The target is the Holliday junction nuclease RuvC from a Bacteroidota bacterium.

Target sequence: MGGALMVMGLDLGSQEVGLAVVESLEGRFVLRVCLGYRLGRTSMPERLEKLHRWLSAQLQAWPAALVAIEEPFVGKNARSALALGTVKGLVWGMLLGLGRPAPLLLAPAQVKKAITGQAHAPKEQVAAMLIHYLRETPPLPDNTHATDAVAIALAATFLQNSPIKRTLTSRAER

Starting minibinder sequence: SDELLDALMASGLAYNVYVYVRLRRNAPGDPEAEAQARNFGEALAERLDEFARDSEERKRRRR

In silico complex, binder last:
Amino acid sequence: MGGALMVMGLDLGSQEVGLAVVESLEGRFVLRVCLGYRLGRTSMPERLEKLHRWLSAQLQAWPAALVAIEEPFVGKNARSALALGTVKGLVWGMLLGLGRPAPLLLAPAQVKKAITGQAHAPKEQVAAMLIHYLRETPPLPDNTHATDAVAIALAATFLQNSPIKRTLTSRAER
Amino acid sequence: SDELLDALMASGLAYNVYVYVRLRRNAPGDPEAEAQARNFGEALAERLDEFARDSEERKRRRR
């Protein structure tokens, strides 16, 4: 009997968040929830307060889920990067305050490679392949943030179930 | 509450300091990466100043 694993993937934008919960048991992957949530275009403190309220409810609904997010990427627009980092910092702070594990961090290339076998696959290919992993899943929503969250959750699930990952984790706990 | 908002903003700023440290460590020898780290650092400094001013104003209004 393999242990159940539940991963909450978050696609954290500064104005919208995608959330997906993937449960794996005995090699089967079931999408339990897949949503987008708009924070809006108000001030950053107002958006963080909305996210805090909404995400608190989601974390309470899925207390056993490990949280996965993408590693930070800093493009040319420093203010946009700061906004994204602020949202990610809130997630880390919430998990710390709840006594839950820190989020799993995945590079975008790790997500692409886990889903498609190729680190540089186009996003369209990643999205198209998601349904092949999920048992009896209806079509994914037409929401990019929600779909990206599914990809993050699945990739993290694959990495957590890897025999190499389990071996390294066991040795670290000695 | 104003205390919650300060804490949420502080956690975001702390994470951004971590991001800045990573950018600085990876920048040497690459002029584009060095410029990017500088631009991020300058924007972060402005946000820290804004946070400090906003926090002091909220505390004064409460007192």

No experimental measurement stands behind the structures and binding outcomes described here; all are predictions.

## Step 1: F40Y

Versus the starting template, F40Y is predicted to bind worse. F40, on the binder's second helix, packs against target V74, A81 and L82. Tyrosine keeps V74 and L82 but loses A81, and the salt bridge from binder E46 to target R79 disappears. The added hydroxyl may fit this nonpolar patch poorly in the present pose.

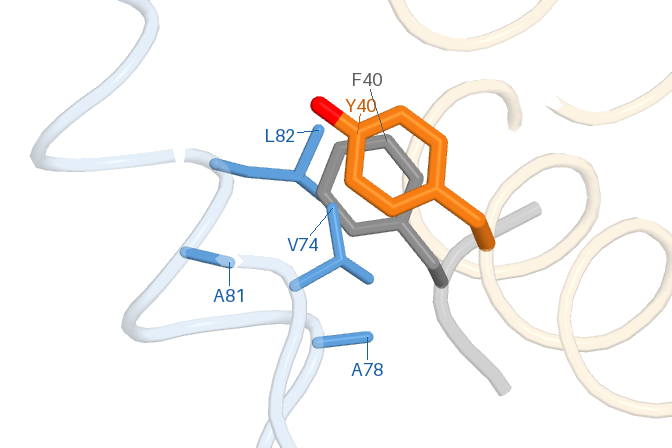
F40Y beside target V74, A81 and L82, with the old side chain gray, the new one orange and target residues blue. These views use one predicted model apiece and draw its polar contacts as dashes; the discussion ignores those that don't recur across predictions.

## Step 2: L8T and S11L

The L8T and S11L changes hurt predicted binding. On the first helix, L8 lies against target L48, H52 and L90, whereas the smaller, more polar threonine reaches only L90. Leucine at 11 trades serine's faint contact with target G89 and L90 for packing on G93. The loss at 8 is a plausible cause, though neither change is tested alone.

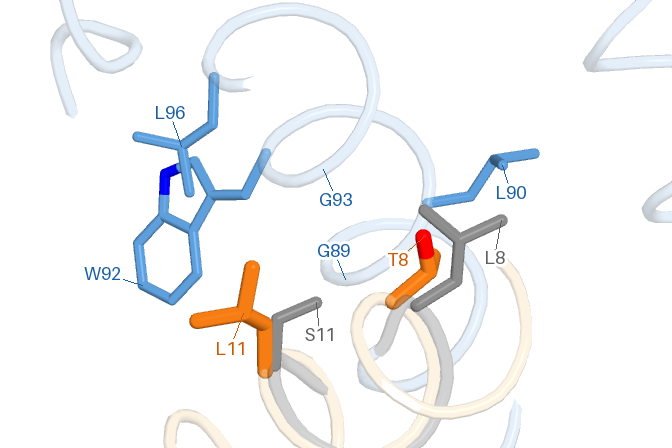
L8T and S11L near target G89, L90 and G93, with the old binder laid onto the new pose.

## Step 3: L4A, L23F and L44A

Looking at L4A, L23F and L44A, the computed verdict is strongly unfavorable. In the template these leucines rest on target H52, V74 and L82, respectively. The variant has no reliable placement, so the loss of nonpolar surface at 4 and 44 cannot be separated from the added bulk at 23.

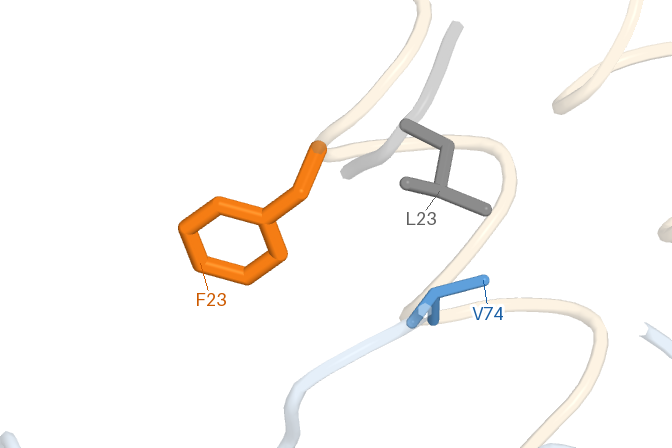
L23F beside target V74, with the variant laid onto the earlier design's pose.

## Step 4: N16P

Predicted binding with N16P worsens sharply. N16, in the first helix, packs on target L82 and G85 and hydrogen-bonds to T86 and the L82 backbone. Proline cannot donate a hydrogen bond and can bend a helix. Either effect may matter in this template, but the modelled complex is too uncertain to say.

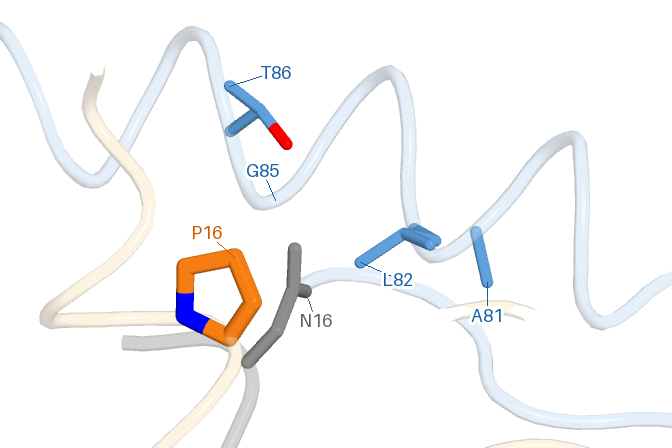
N16P near target L82, G85 and T86.

## Step 5: L5I, N16E and L23E

Versus the template, the variant with L5I, N16E and L23E is expected to bind far worse. No dependable pose emerges. Isoleucine reshapes a side chain that rests on target P45 and E49, while the glutamates bring charge to positions facing target L82 and V74. Burying those charges could be costly, although no single change is isolated.

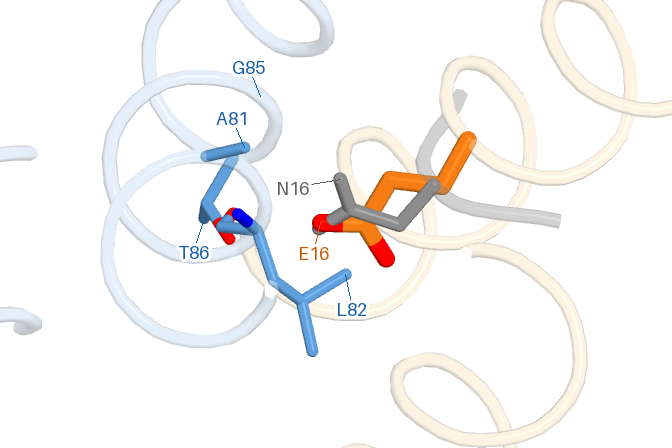
N16E near target L82, G85 and T86.

## Step 6: L5M, G12S and A43K

The L5M, G12S and A43K changes greatly hurt modelled binding. Methionine replaces the leucine on target P45 and E49. Binder G12 only grazes target G85, T86 and G89, and binder A43 lies just within reach of A78 and L82. Larger side chains might crowd these spots, but without a trustworthy pose that remains an inference.

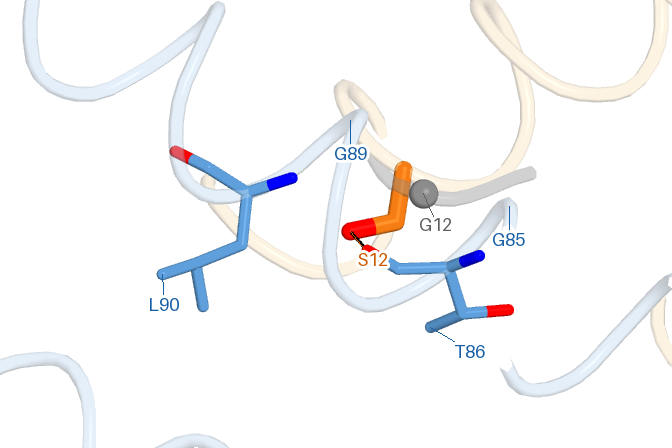
G12S facing target G85, T86 and G89.

## Step 7: V19T

Looking at V19T, the predicted verdict is unfavorable. V19, on the first helix, packs against target P72, while threonine only brushes P72 and V74. The side chains are similar in shape, so exchanging a methyl for a hydroxyl probably weakens a nonpolar contact.

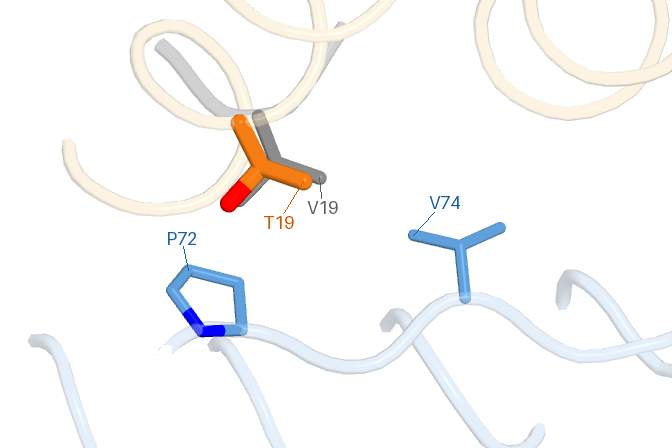
V19T beside target P72 and V74.

## Step 8: E46R

Computed binding with E46R worsens. Binder E46, on the second helix, forms a salt bridge with target R79, and arginine finds no lasting partner in its place. The reversal puts like charges near each other, which suggests that R79 is better met by an acid.

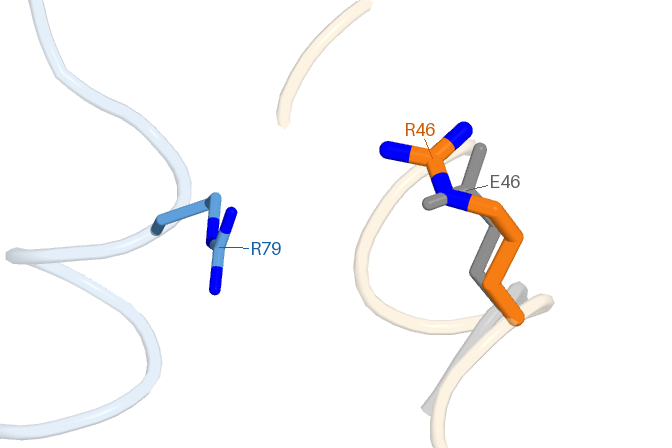
Binder E46R near target R79.

## Step 9: S11A and F40Q

Versus the template, S11A with F40Q is predicted to bind far worse. Alanine removes a hydroxyl at the edge of target G89 and L90, and glutamine replaces the ring lying on V74, A81 and L82. Losing that ring is the more drastic alteration, but the variant cannot be placed reliably and the changes are not separated.

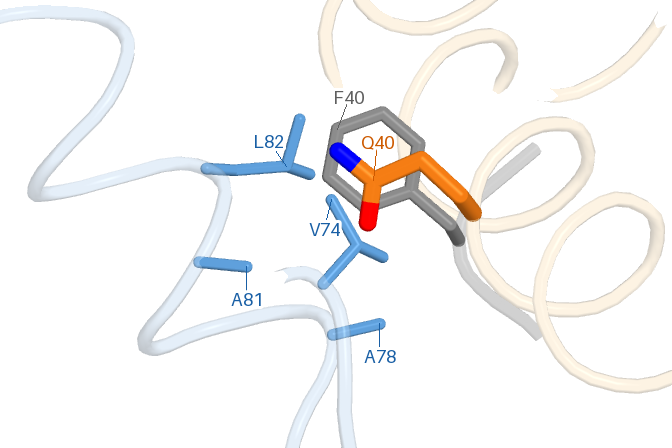
F40Q near target V74, A81 and L82.

## Step 10: R47Y and R58Y

The R47Y and R58Y changes greatly help predicted binding, and both enter the template. On the second helix, R47 hardly reaches target M44 and L82, and R58 has no stable partner. Y47 now packs on L82 and hydrogen-bonds to T86. Y58 lies across target P45, E46 and E49 and hydrogen-bonds to E49.

The pose shifts, bringing binder F51 onto target M44 and P45 and pairing binder E50 with R79. Binder L5, L8 and V19 give up their contacts with P45, L48 and P72, respectively. Tyrosine seems to suit both sites by offering a broad ring with a polar tip, though the credit cannot be divided.

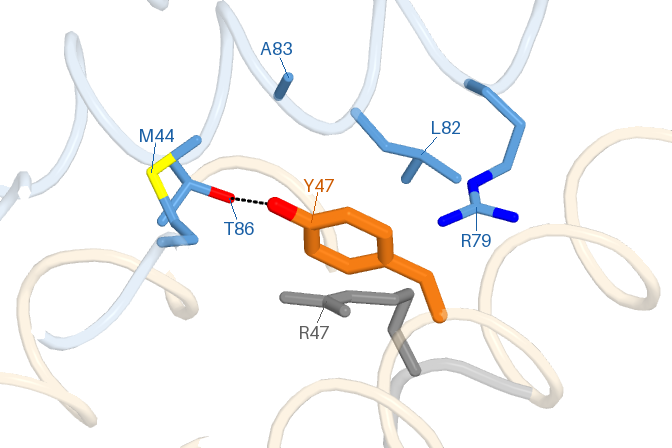
R47Y among target M44, L82 and T86.

## Step 11: N16G, F51Y and Y58D

Looking at N16G, F51Y and Y58D, the modelled verdict is strongly unfavorable. Glycine removes the side chain that bonds to target L82 and T86, and tyrosine brings a hydroxyl to the greasy patch of M44, P45 and L48. Aspartate replaces a ring with negative charge beside target E46 and E49. Any of these could explain why no convincing pose remains.

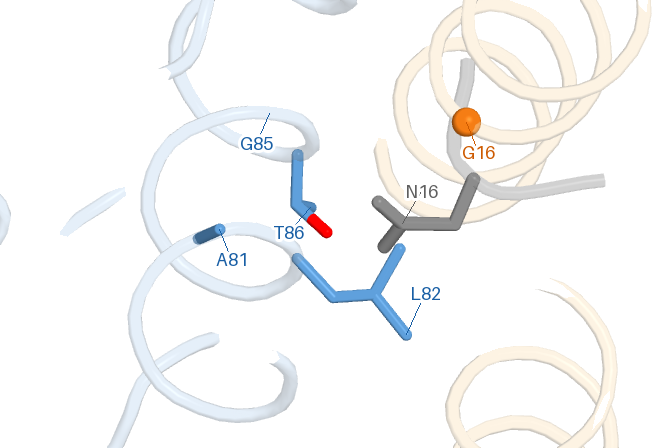
N16G near target L82, G85 and T86.

## Step 12: L8V, Y47M and Y58F

Expected binding with L8V, Y47M and Y58F worsens greatly. Much of the packing survives: V8 keeps target H52 and L90 and adds L48, M47 stays on L82, and F58 covers P45, E46 and E49. However, the hydrogen bonds to target T86 and E49 are gone, and binder F51 leaves M44 and L48. This suggests that the tyrosine hydroxyls matter, without isolating either.

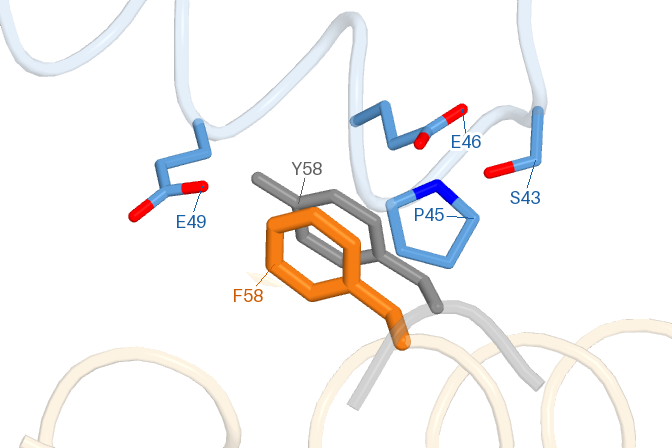
Y58F against target P45, E46 and E49.

## Step 13: L5K, S11N and F51L

Versus the template, L5K with S11N and F51L is predicted to bind worse. Where L5 packs on target E49, lysine adds a salt bridge and also reaches target P45 and E46. N11 hydrogen-bonds to the backbone of target G89. Leucine at 51, however, loses the ring's hold on M44, P45 and L48, and the pose shifts, with binder D54 and S55 leaving P45. The new polar contacts apparently fail to offset the lost packing.

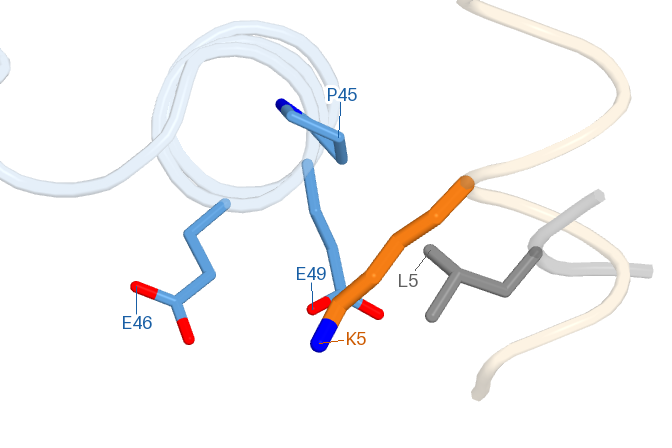
L5K beside target P45, E46 and E49.

## Step 14: S11A, N16P and F40Y

The S11A, N16P and F40Y changes help computed binding and are carried forward. A11 packs on target L90, which serine only skims. P16 gives up asparagine's hydrogen bonds and rests on G85 and T86, while Y40 keeps the ring contact with L82. Elsewhere, binder L4, L5 and Y47 gain target H52, P45 and A83, respectively, as L5 leaves E49 and M9 leaves L48.

N16P and F40Y each score against the earlier template as losses, so context evidently matters. Perhaps the bond from Y47 to T86 now makes asparagine dispensable, but no change here earns individual credit.

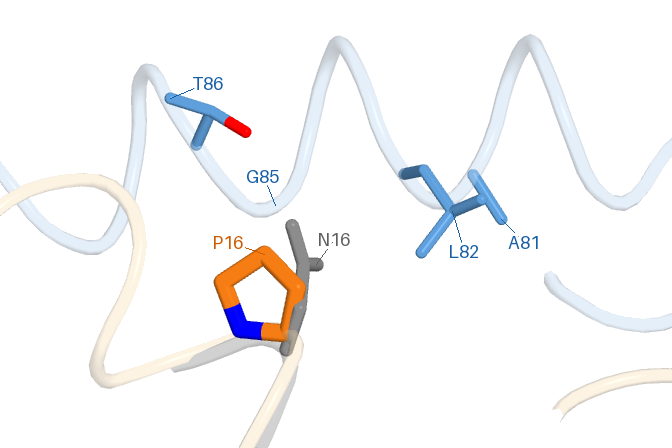
N16P near target L82, G85 and T86.

## Step 15: S55L

Looking at S55L, the predicted verdict is roughly neutral, and the template stays. Leucine turns a glancing contact between the second helix and target P45 into packing, and binder M9 regains L48. Binder L4, L5 and A11 meanwhile lose H52, P45 and L90, so gains and losses may cancel.

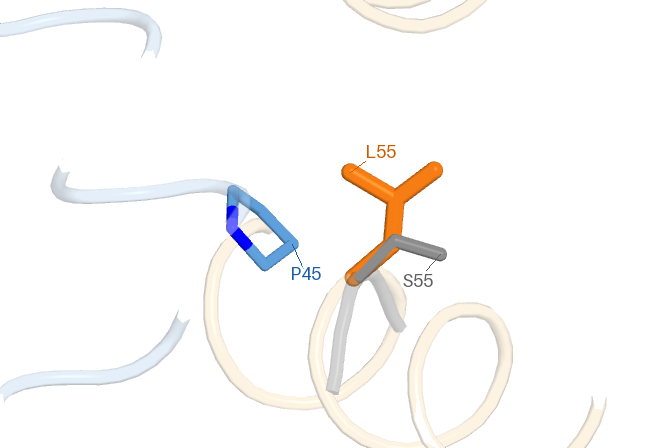
S55L beside target P45.

## Step 16: P28R and N39E

Modelled binding with P28R and N39E holds about level, and neither is kept. Position 28 is in the binder's loop and 39 in its second helix. Neither engages the target before or after, which fits the outcome, although binder L5 slips off target P45.

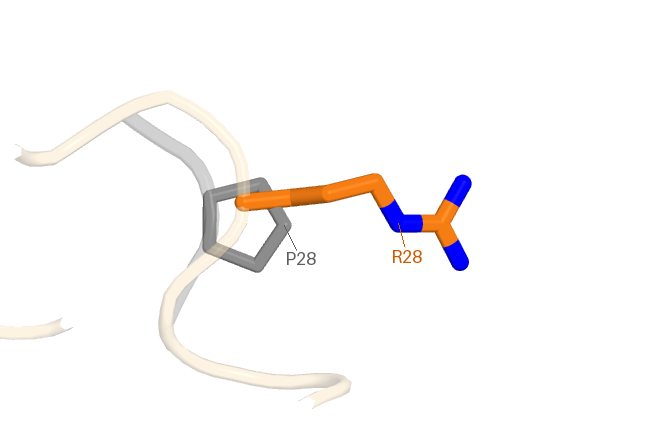
P28R, with no target residue close enough to be drawn.

## Step 17: E50D

Versus the template, E50D is expected to bind about equally well and is not adopted. The shorter aspartate preserves the salt bridge from the second helix to target R79. Charge seems to matter more than reach here.

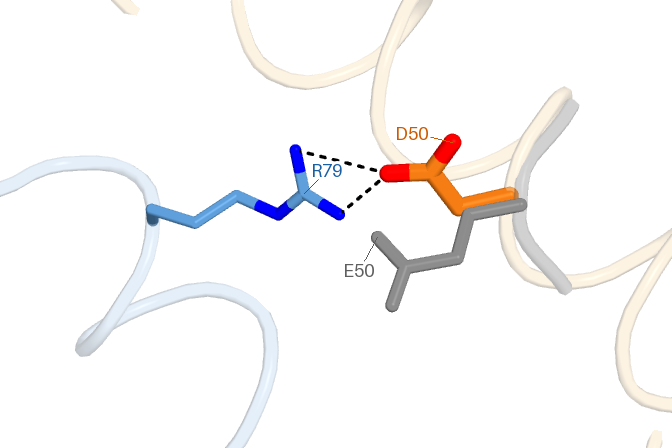
E50D beside target R79.

## Step 18: M9S

The M9S change helps predicted binding and joins the template. M9, on the first helix, packs on target P45, whereas serine makes only slight contact with L48. The contacts do not explain the gain.

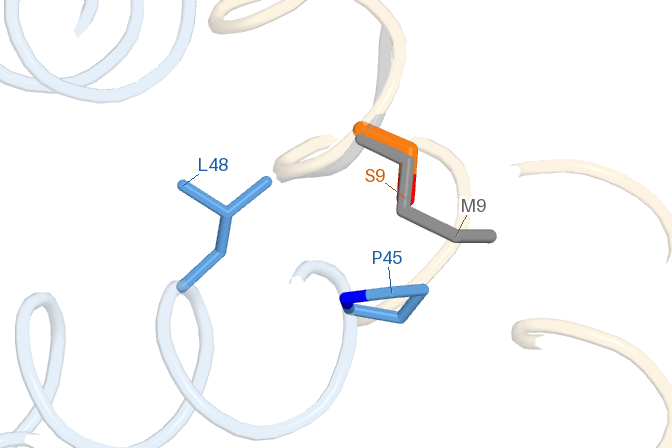
M9S near target P45 and L48.

## What the predictions favor

The best design carries M9S, S11A, N16P, F40Y, R47Y and R58Y, and is predicted to bind far better than the start, with a confidently modelled interface.

Final sequence: SDELLDALSAAGLAYPVYVYVRLRRNAPGDPEAEAQARNYGEALAEYLDEFARDSEEYKRRRR

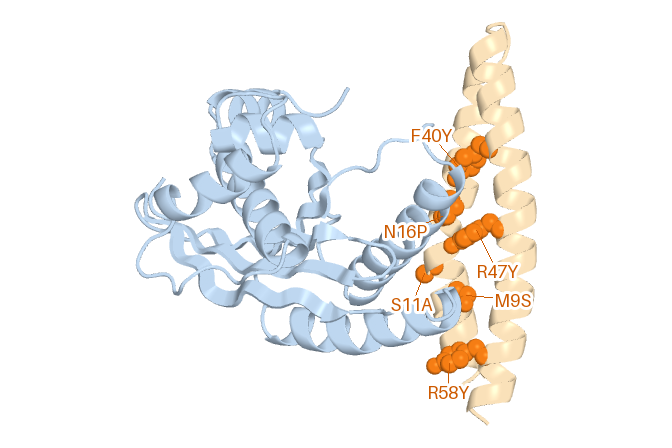
The whole final complex, with the target pale blue, the binder pale orange and the side chains that differ from the start as orange spheres.

On the second helix, the predictions favor tyrosines that both pack and hydrogen-bond: Y47 at target L82 and T86, and Y58 at P45 and E49. Between them, F51 covers target M44, P45 and L48, while a ring at 40 and L44 rest on L82. Binder E46 meets target R79, and an acid of either length is tolerated at 50. Binder R61 and R62 pair with target E46 and E49, though neither is varied.

On the first helix, L4, L5, L8 and A11 supply nonpolar packing across target P45, H52 and L90. Y15, also untested, lies on target G85, K88 and W92. Serine is preferred to methionine at 9, and proline at 16 is favored only together with the other changes of steps 10 and 14.

The predictions argue against positive charge at binder position 46 and against combinations that shrink the packing leucines, remove the rings at 40 or 51, or sacrifice the hydrogen bonds of Y47 and Y58. They also show that an added contact need not be a gain, and that a change rejected in one template can belong to a better design in another.